The starting design is a 67-residue minibinder that lays a short strand alongside a strand of its target, a cupin domain-containing protein from an unclassified Streptomyces, and rests its second helix across the neighbouring sheet. All structures here are computer models, and every outcome is a prediction drawn from them.

Target: MHGGTALEMGGEGLREFLRTPSHETRLQAMRTILEPGGGSGGAYSLQADSIFALVIRGSLELVVDRAPRHLQSGDSLTFPARSTHEWSNPGPVDAEVVWVITAPLPRQELFPARKKRGTAAG

Starting binder: QLPPFEFVARSPDGGRPSMEEAQRQFEEMVRRFRAKNGGDSPEVQEQVDEAQQLFDLYMQRMANRAQ

Backbone model:
Amino acid sequence: MHGGTALEMGGEGLREFLRTPSHETRLQAMRTILEPGGGSGGAYSLQADSIFALVIRGSLELVVDRAPRHLQSGDSLTFPARSTHEWSNPGPVDAEVVWVITAPLPRQELFPARKKRGTAAG
Amino acid sequence: QLPPFEFVARSPDGGRPSMEEAQRQFEEMVRRFRAKNGGDSPEVQEQVDEAQQLFDLYMQRMANRAQ
């Protein structure tokens, strides 16, 4: 029953749960719970191929390339991950959304950590 | 069974942390999770890896936001 790992970042009004194993490289699936008014925190794009969204309960306003879609429970949308998109819960109750993001998933390109560990002269 | 890994990052005023602060808080939470749950087990590592994937996604959203 448990979805394992949960992540919440302050000010966003959402919690996300990874639903695929960490070693999966071809797709990632997440379950997202959005409080009323919660959302992506602005428009963004991802370095991936496609995004599929399915609303489990509540509603979601999803804007892709400036084209707004209002999704209700049971509705879905598939769109290019590199398109600029943003989303939020415009309703008065929590929304639950399943997201699938498909490969390529360039994890190391997101945050090249620790490039200058050890204090190079410089 | 392991308890769920739950990570919440906030600035001291409850709002959105900087990317550097979020990174530090995530690393500290990983250390605490390992210390509480047996450190080196494959089950702990799998949960840490899952948390890392979610954290990487959050950081990509922040890095790729349209200003």

The binder's F5, F7 and A9 form backbone hydrogen bonds with target A6, E8 and G10. On the second helix, binder L57 sits against target M30, L46 and I101, while binder R61 forms a salt bridge with target E16. Each step mutates the template, meaning the best binder so far.

We begin with F5Q+R16E, which scores far below the starting design. The variant cannot be placed reliably on the target. Binder R16 had a salt bridge with target E12, so reversing its charge may cause repulsion, though trading F5 for a polar residue could also contribute.

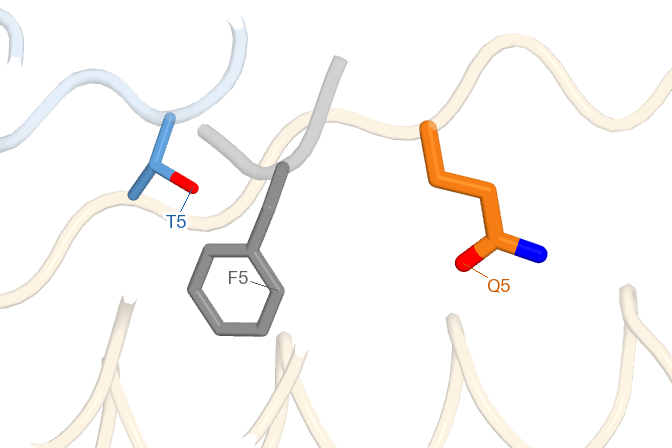
F5Q overlaid on the earlier pose near target T5, with the old side chain gray, the new one orange and the target's residues blue. Each close-up shows one of several predicted models, with close polar atoms joined by dashes; the text counts only contacts that most of the models share.

F5I+K36E scores above the starting design and becomes the template. Isoleucine keeps the backbone bond to target A6, while position 36 makes no lasting contact before or after. Binder R16 gains a backbone bond to target G10, and binder L54 reaches target A6. Neither mutation can be credited alone.

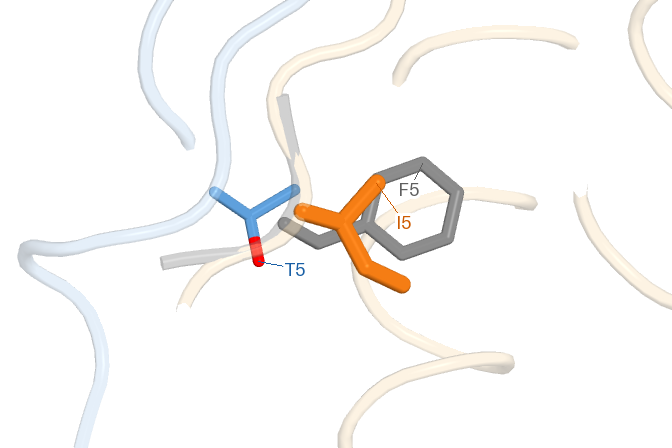
F5I beside target T5.

Next, I5F+E50Q lands below the template. The restored phenylalanine lies against target T5, A6 and L7, but both it and binder A9 lose their backbone pairing. Glutamine gives up the hydrogen bonds that E50 made to target H2 and T5. The added packing apparently does not repay these losses.

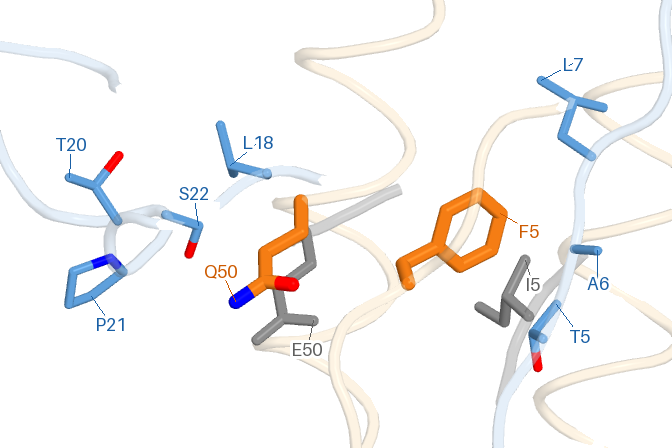
I5F+E50Q with target T5, A6, L7, L18 and S22.

With F7R+Q47D, the design scores far below the template. No reliable complex emerges. Binder F7 was paired with target A6 and E8, its ring against target L7, a hydrophobic setting that probably suits arginine poorly. Binder Q47 only grazed target T5, making it the weaker suspect.

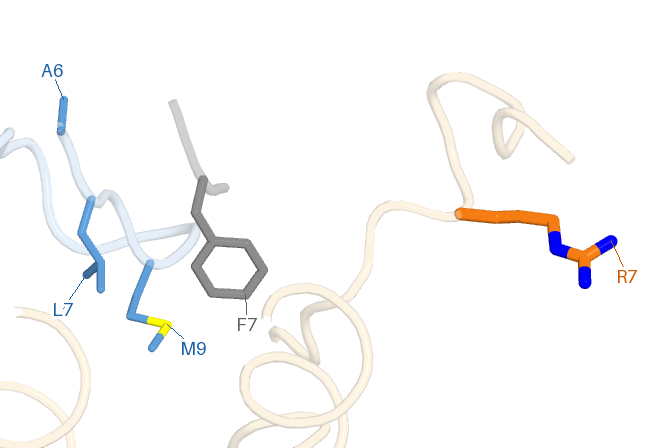
F7R overlaid near target A6, L7 and M9.

Q23S+R65K also comes in far below, and its placement is uncertain. Binder Q23 had no regular partner, whereas R65 formed a salt bridge with target E12 and bonded to the backbone of target S40. Lysine keeps the charge but may lack the reach and hydrogen-bond donors to do both jobs.

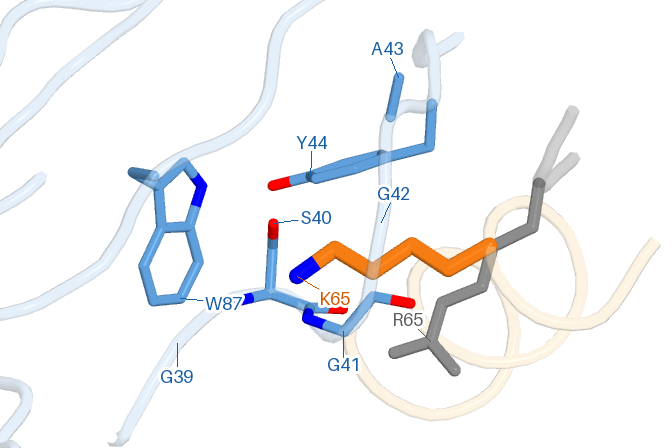
R65K overlaid near target S40, G41, Y44 and W87.

The loop mutations D13N+G15K score below the template. Neither new side chain engages the target, yet the binder shifts, and its F7 and A9 each lose a backbone bond. Glycine permits turns that other residues resist, so an altered loop shape may be disturbing the strand in this pose.

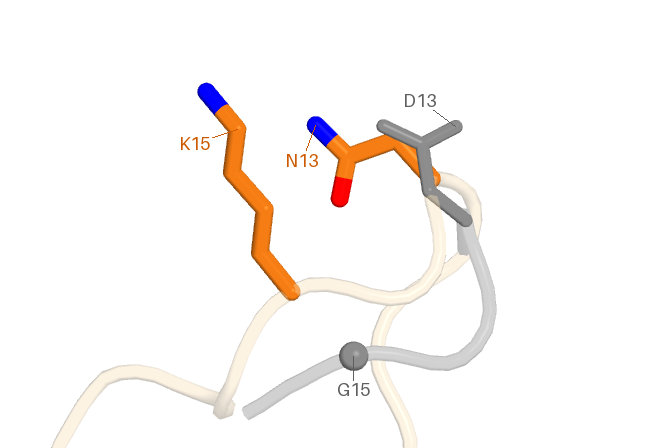
D13N+G15K, with the old binder laid onto the new pose.

Q23E+E50P falls far below the template, with no dependable pose. Binder E50 had hydrogen bonds to target H2 and T5 and lay against target L18 and S22. Proline cannot make those bonds and is likely to distort the second helix. Position 23 had no stable contact to lose.

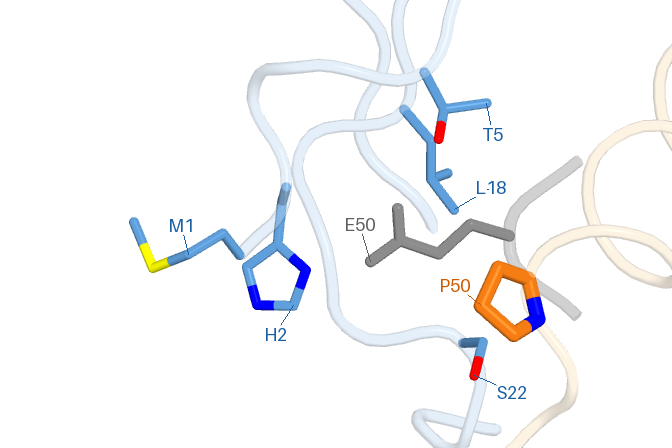
E50P overlaid near target H2, T5, L18 and S22.

Q25M+M29F scores far above the template and takes its place. Two first-helix positions that had no lasting contact now join the interface: M25 meets target M9, and F29 covers target T5, A6 and L7. Hydrophobic side chains plausibly suit this largely nonpolar stretch, although their separate contributions are unknown.

The pose also shifts, and the strands pair differently. Binder I5 and F7 give up their old backbone bonds. Binder E6 now pairs with target L7 and forms a salt bridge with target R15, while binder F7 pairs with target E16.

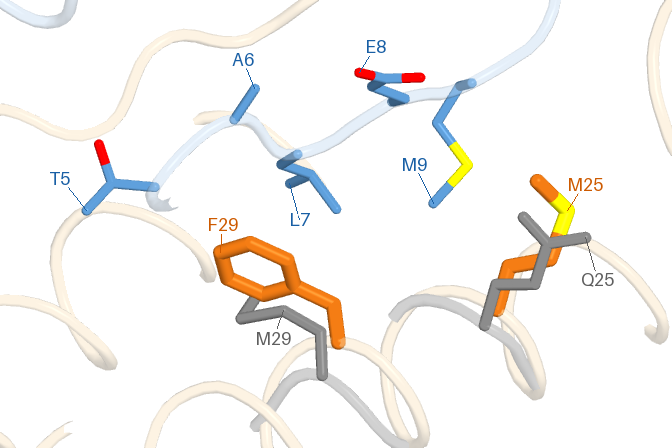
Q25M+M29F with target T5 through M9.

On this template, D13N+G15K scores about level and is not kept. Binder N13 brushes target E8 through G10, and position 15 still only skims target G10. The same pair was harmful earlier, which suggests that its cost depends on how the neighbouring strand sits.

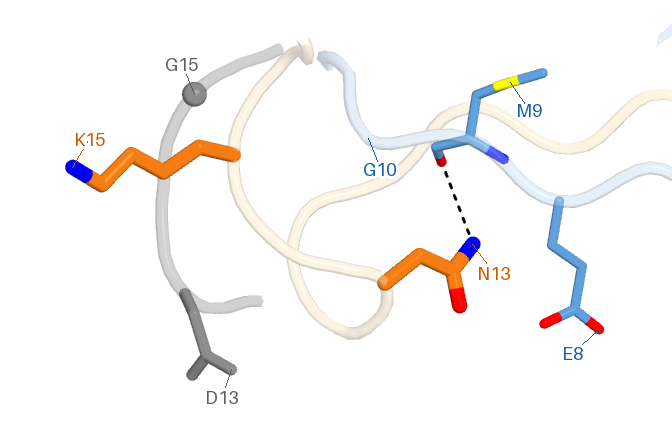
D13N+G15K near target E8, M9 and G10.

R10H+M19H drops the design far below the template. Histidine at position 10 keeps the backbone bond to target M9 but loses arginine's salt bridge with target E35 and its contact with target G13. Being shorter and mostly neutral, it is probably a poor substitute. Binder H19 gains a contact with target F111, without rescuing the pair.

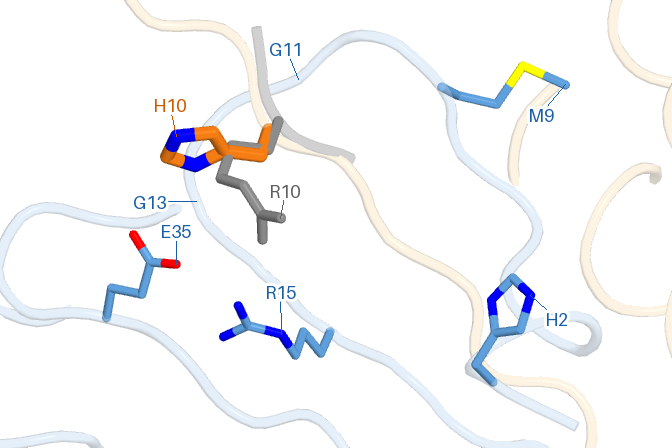
R10H among target M9, G13, R15 and E35.

For F29Q+F55N, the result is again far below. The binder's F29 ring had covered target T5, A6 and L7, and its F55 ring had met target M9. The polar replacements make almost no contact, the pose moves, and binder I5 returns to its old pairing with target A6. One or both rings seem to hold the newer arrangement in place.

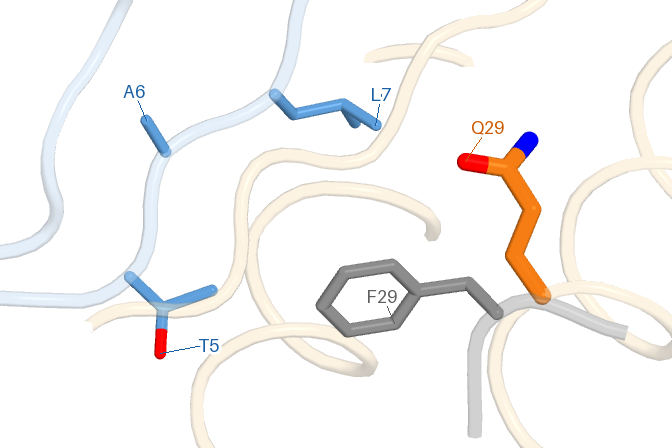
F29Q beside target T5, A6 and L7.

I5F+F29M, which restores two starting residues, scores far below the template. Methionine loses the ring's contacts with target T5 through L7. Binder F5 pairs with target G4 and A6, while binder E6 lets go of target L7 and R15. This suggests that hydrophobicity alone is insufficient at position 29, though I5F may share the blame.

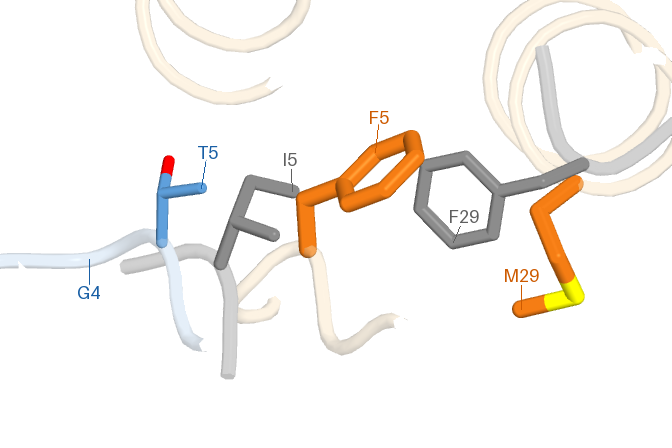
I5F+F29M near target G4 and T5, with the old binder overlaid.

In the strand, A9I+R10N scores far below as well. Binder A9 had fitted against target L14 and bonded to the target backbone from E12 to L14. Isoleucine pairs instead with target E8 and G10, perhaps because its branched side chain cannot fit the same space. Asparagine, meanwhile, loses the salt bridge to target E35.

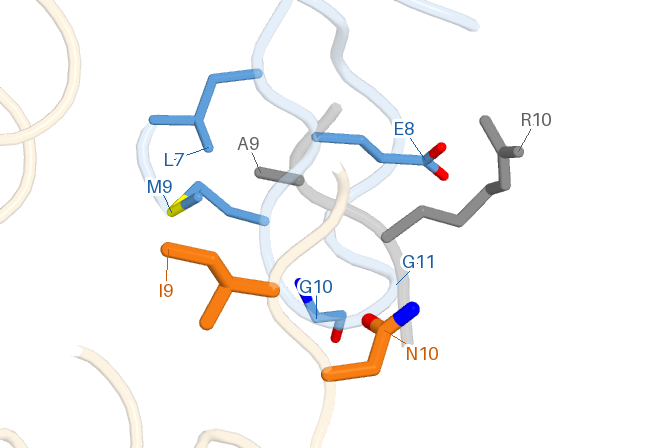
A9I+R10N along target L7 through G11, with the old binder overlaid.

F7M+R65I ends up far below the template and yields no trustworthy placement. Binder F7 had nestled among target L7, M9, L14 and E16, a site that flexible methionine may fill less well. Isoleucine's side chain cannot replace the hydrogen bonds from binder R65 to target S40 and G42. Either loss could be responsible.

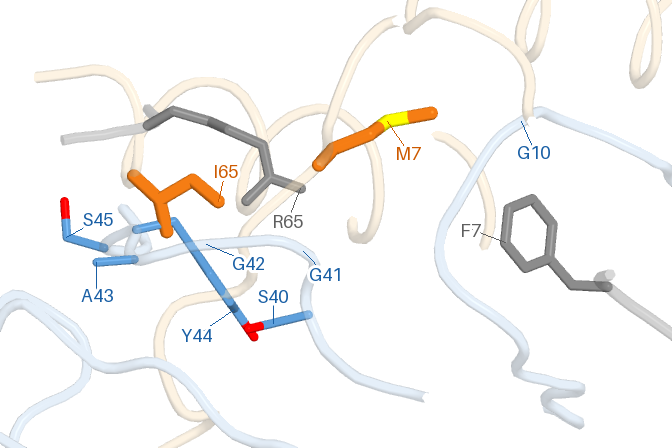
F7M+R65I overlaid near target G10 and S40 through S45.

The step E6Q+D56S scores far below the template. Binder E6 had paired with target L7 and lain against target R15 and F17. Glutamine hardly makes contact, and the strand slips back to its earlier pairing, plausibly for want of the salt bridge to R15. A new hydrogen bond from binder S56 to target Q108 does not compensate.

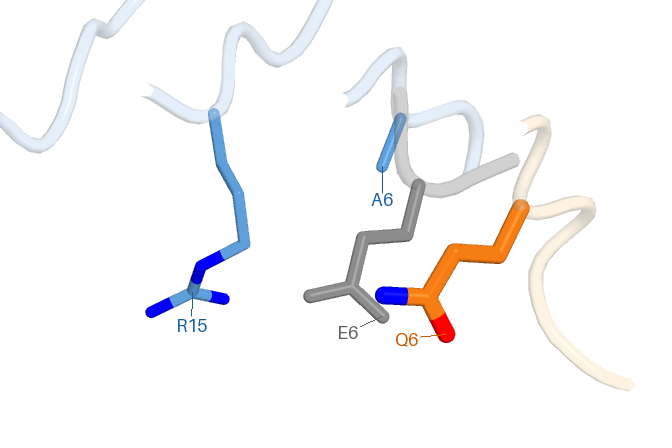
E6Q near target A6 and R15, with the old binder overlaid.

S11E+L57K likewise scores far below, leaving the pose unresolved. Binder L57 had occupied the hydrophobic patch of target M30, L46 and I101, where burying a lysine should be costly. Binder S11 had a backbone bond with target G11, which glutamate might also disturb.

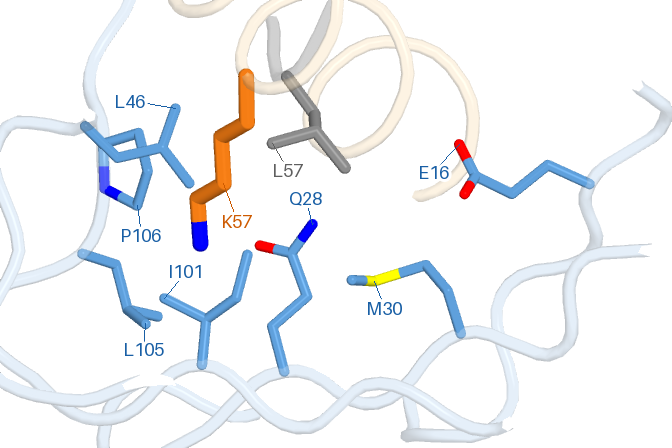
L57K overlaid among target M30, L46 and I101.

G15K+Q47R scores above the template and is carried forward. Binder K15 only grazes target G10 and G11, and binder R47 has no persistent partner. Binder S11 gains a hydrogen bond to the backbone of target G11, but the contacts do not clearly explain the improvement. G15K brought no gain alongside D13N, so it cannot simply take the credit.

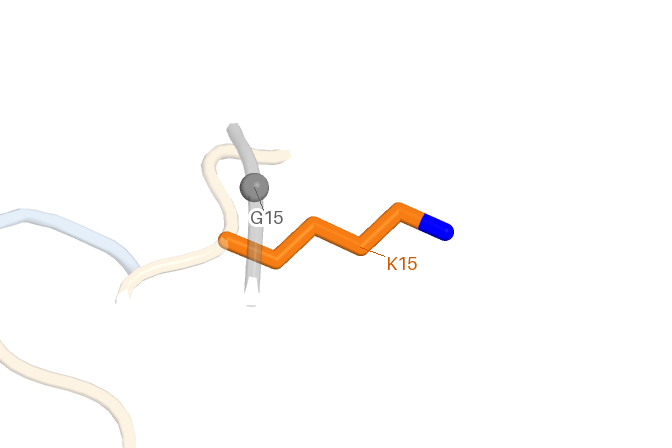
G15K in the binder, with no target residue close enough to draw.

E6D+M25L puts the design far below the new template. Aspartate keeps the salt bridge with target R15 but loses the backbone bonds to target T5 and L7 and the contact with target F17. Leucine loses methionine's contact with target M9, and the older strand pairing returns. Both mutations preserve chemical character while shortening the side chain, so reach probably matters at one or both sites.

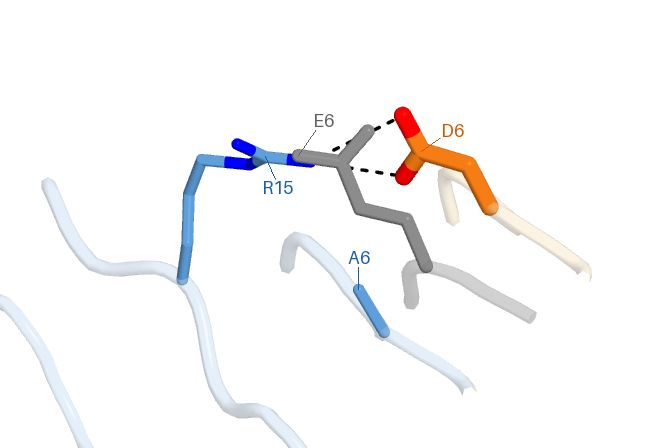
E6D near target A6 and R15, with the old binder overlaid.

R61P+A63S scores far below the template. Binder R61 had formed a salt bridge with target E16 and leaned on the rings of target Y44 and W87. Proline keeps none of this and probably disrupts the helix, and the binder shifts. Position 63 has no stable contact in either form.

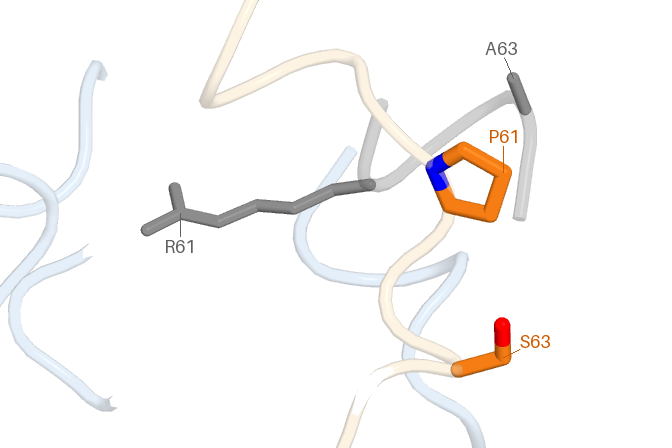
R61P+A63S, with the old binder laid onto the new pose.

The best design overall therefore carries F5I+K36E, Q25M+M29F and G15K+Q47R. It scores far above the starting design, and its interface is predicted with confidence.

Final binder: QLPPIEFVARSPDGKRPSMEEAQRMFEEFVRRFRAENGGDSPEVQERVDEAQQLFDLYMQRMANRAQ

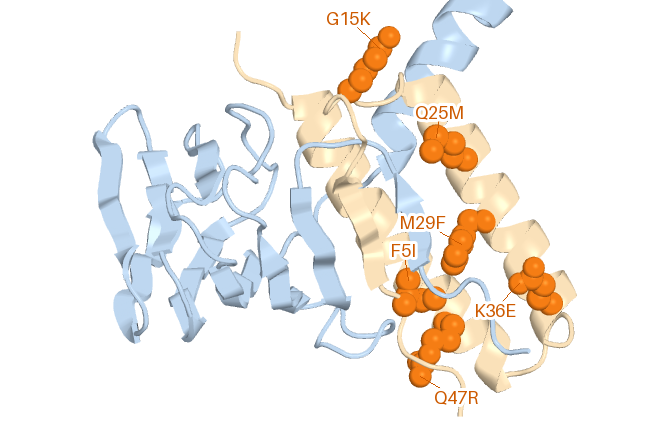
The final complex, with the target pale blue, the binder pale orange and the side chains that differ from the start as orange spheres.

Against this target, the predictions favor a binder strand that pairs with two target segments, T5 to M9 and G13 to E16. Along it, they prefer glutamate at position 6 for target R15 and F17, phenylalanine at 7 among target L7, M9 and L14, a small residue at 9, and arginine at 10 for target E35. The first helix appears to support this pairing with hydrophobic cover, from a long methionine at 25 and an aromatic ring at 29.

On the second helix and its tail, the favored binder keeps F55 against target M9, L57 in the hydrophobic patch, R61 by target E16, Y44 and W87, and R65 donating hydrogen bonds to the target loop around S40. Because the mutations came in pairs, these individual preferences remain inferences. The predictions argue against charged or polar residues at the hydrophobic sites, proline in the second helix, and seemingly conservative swaps that sacrifice a contacting side chain's reach, ring or charge.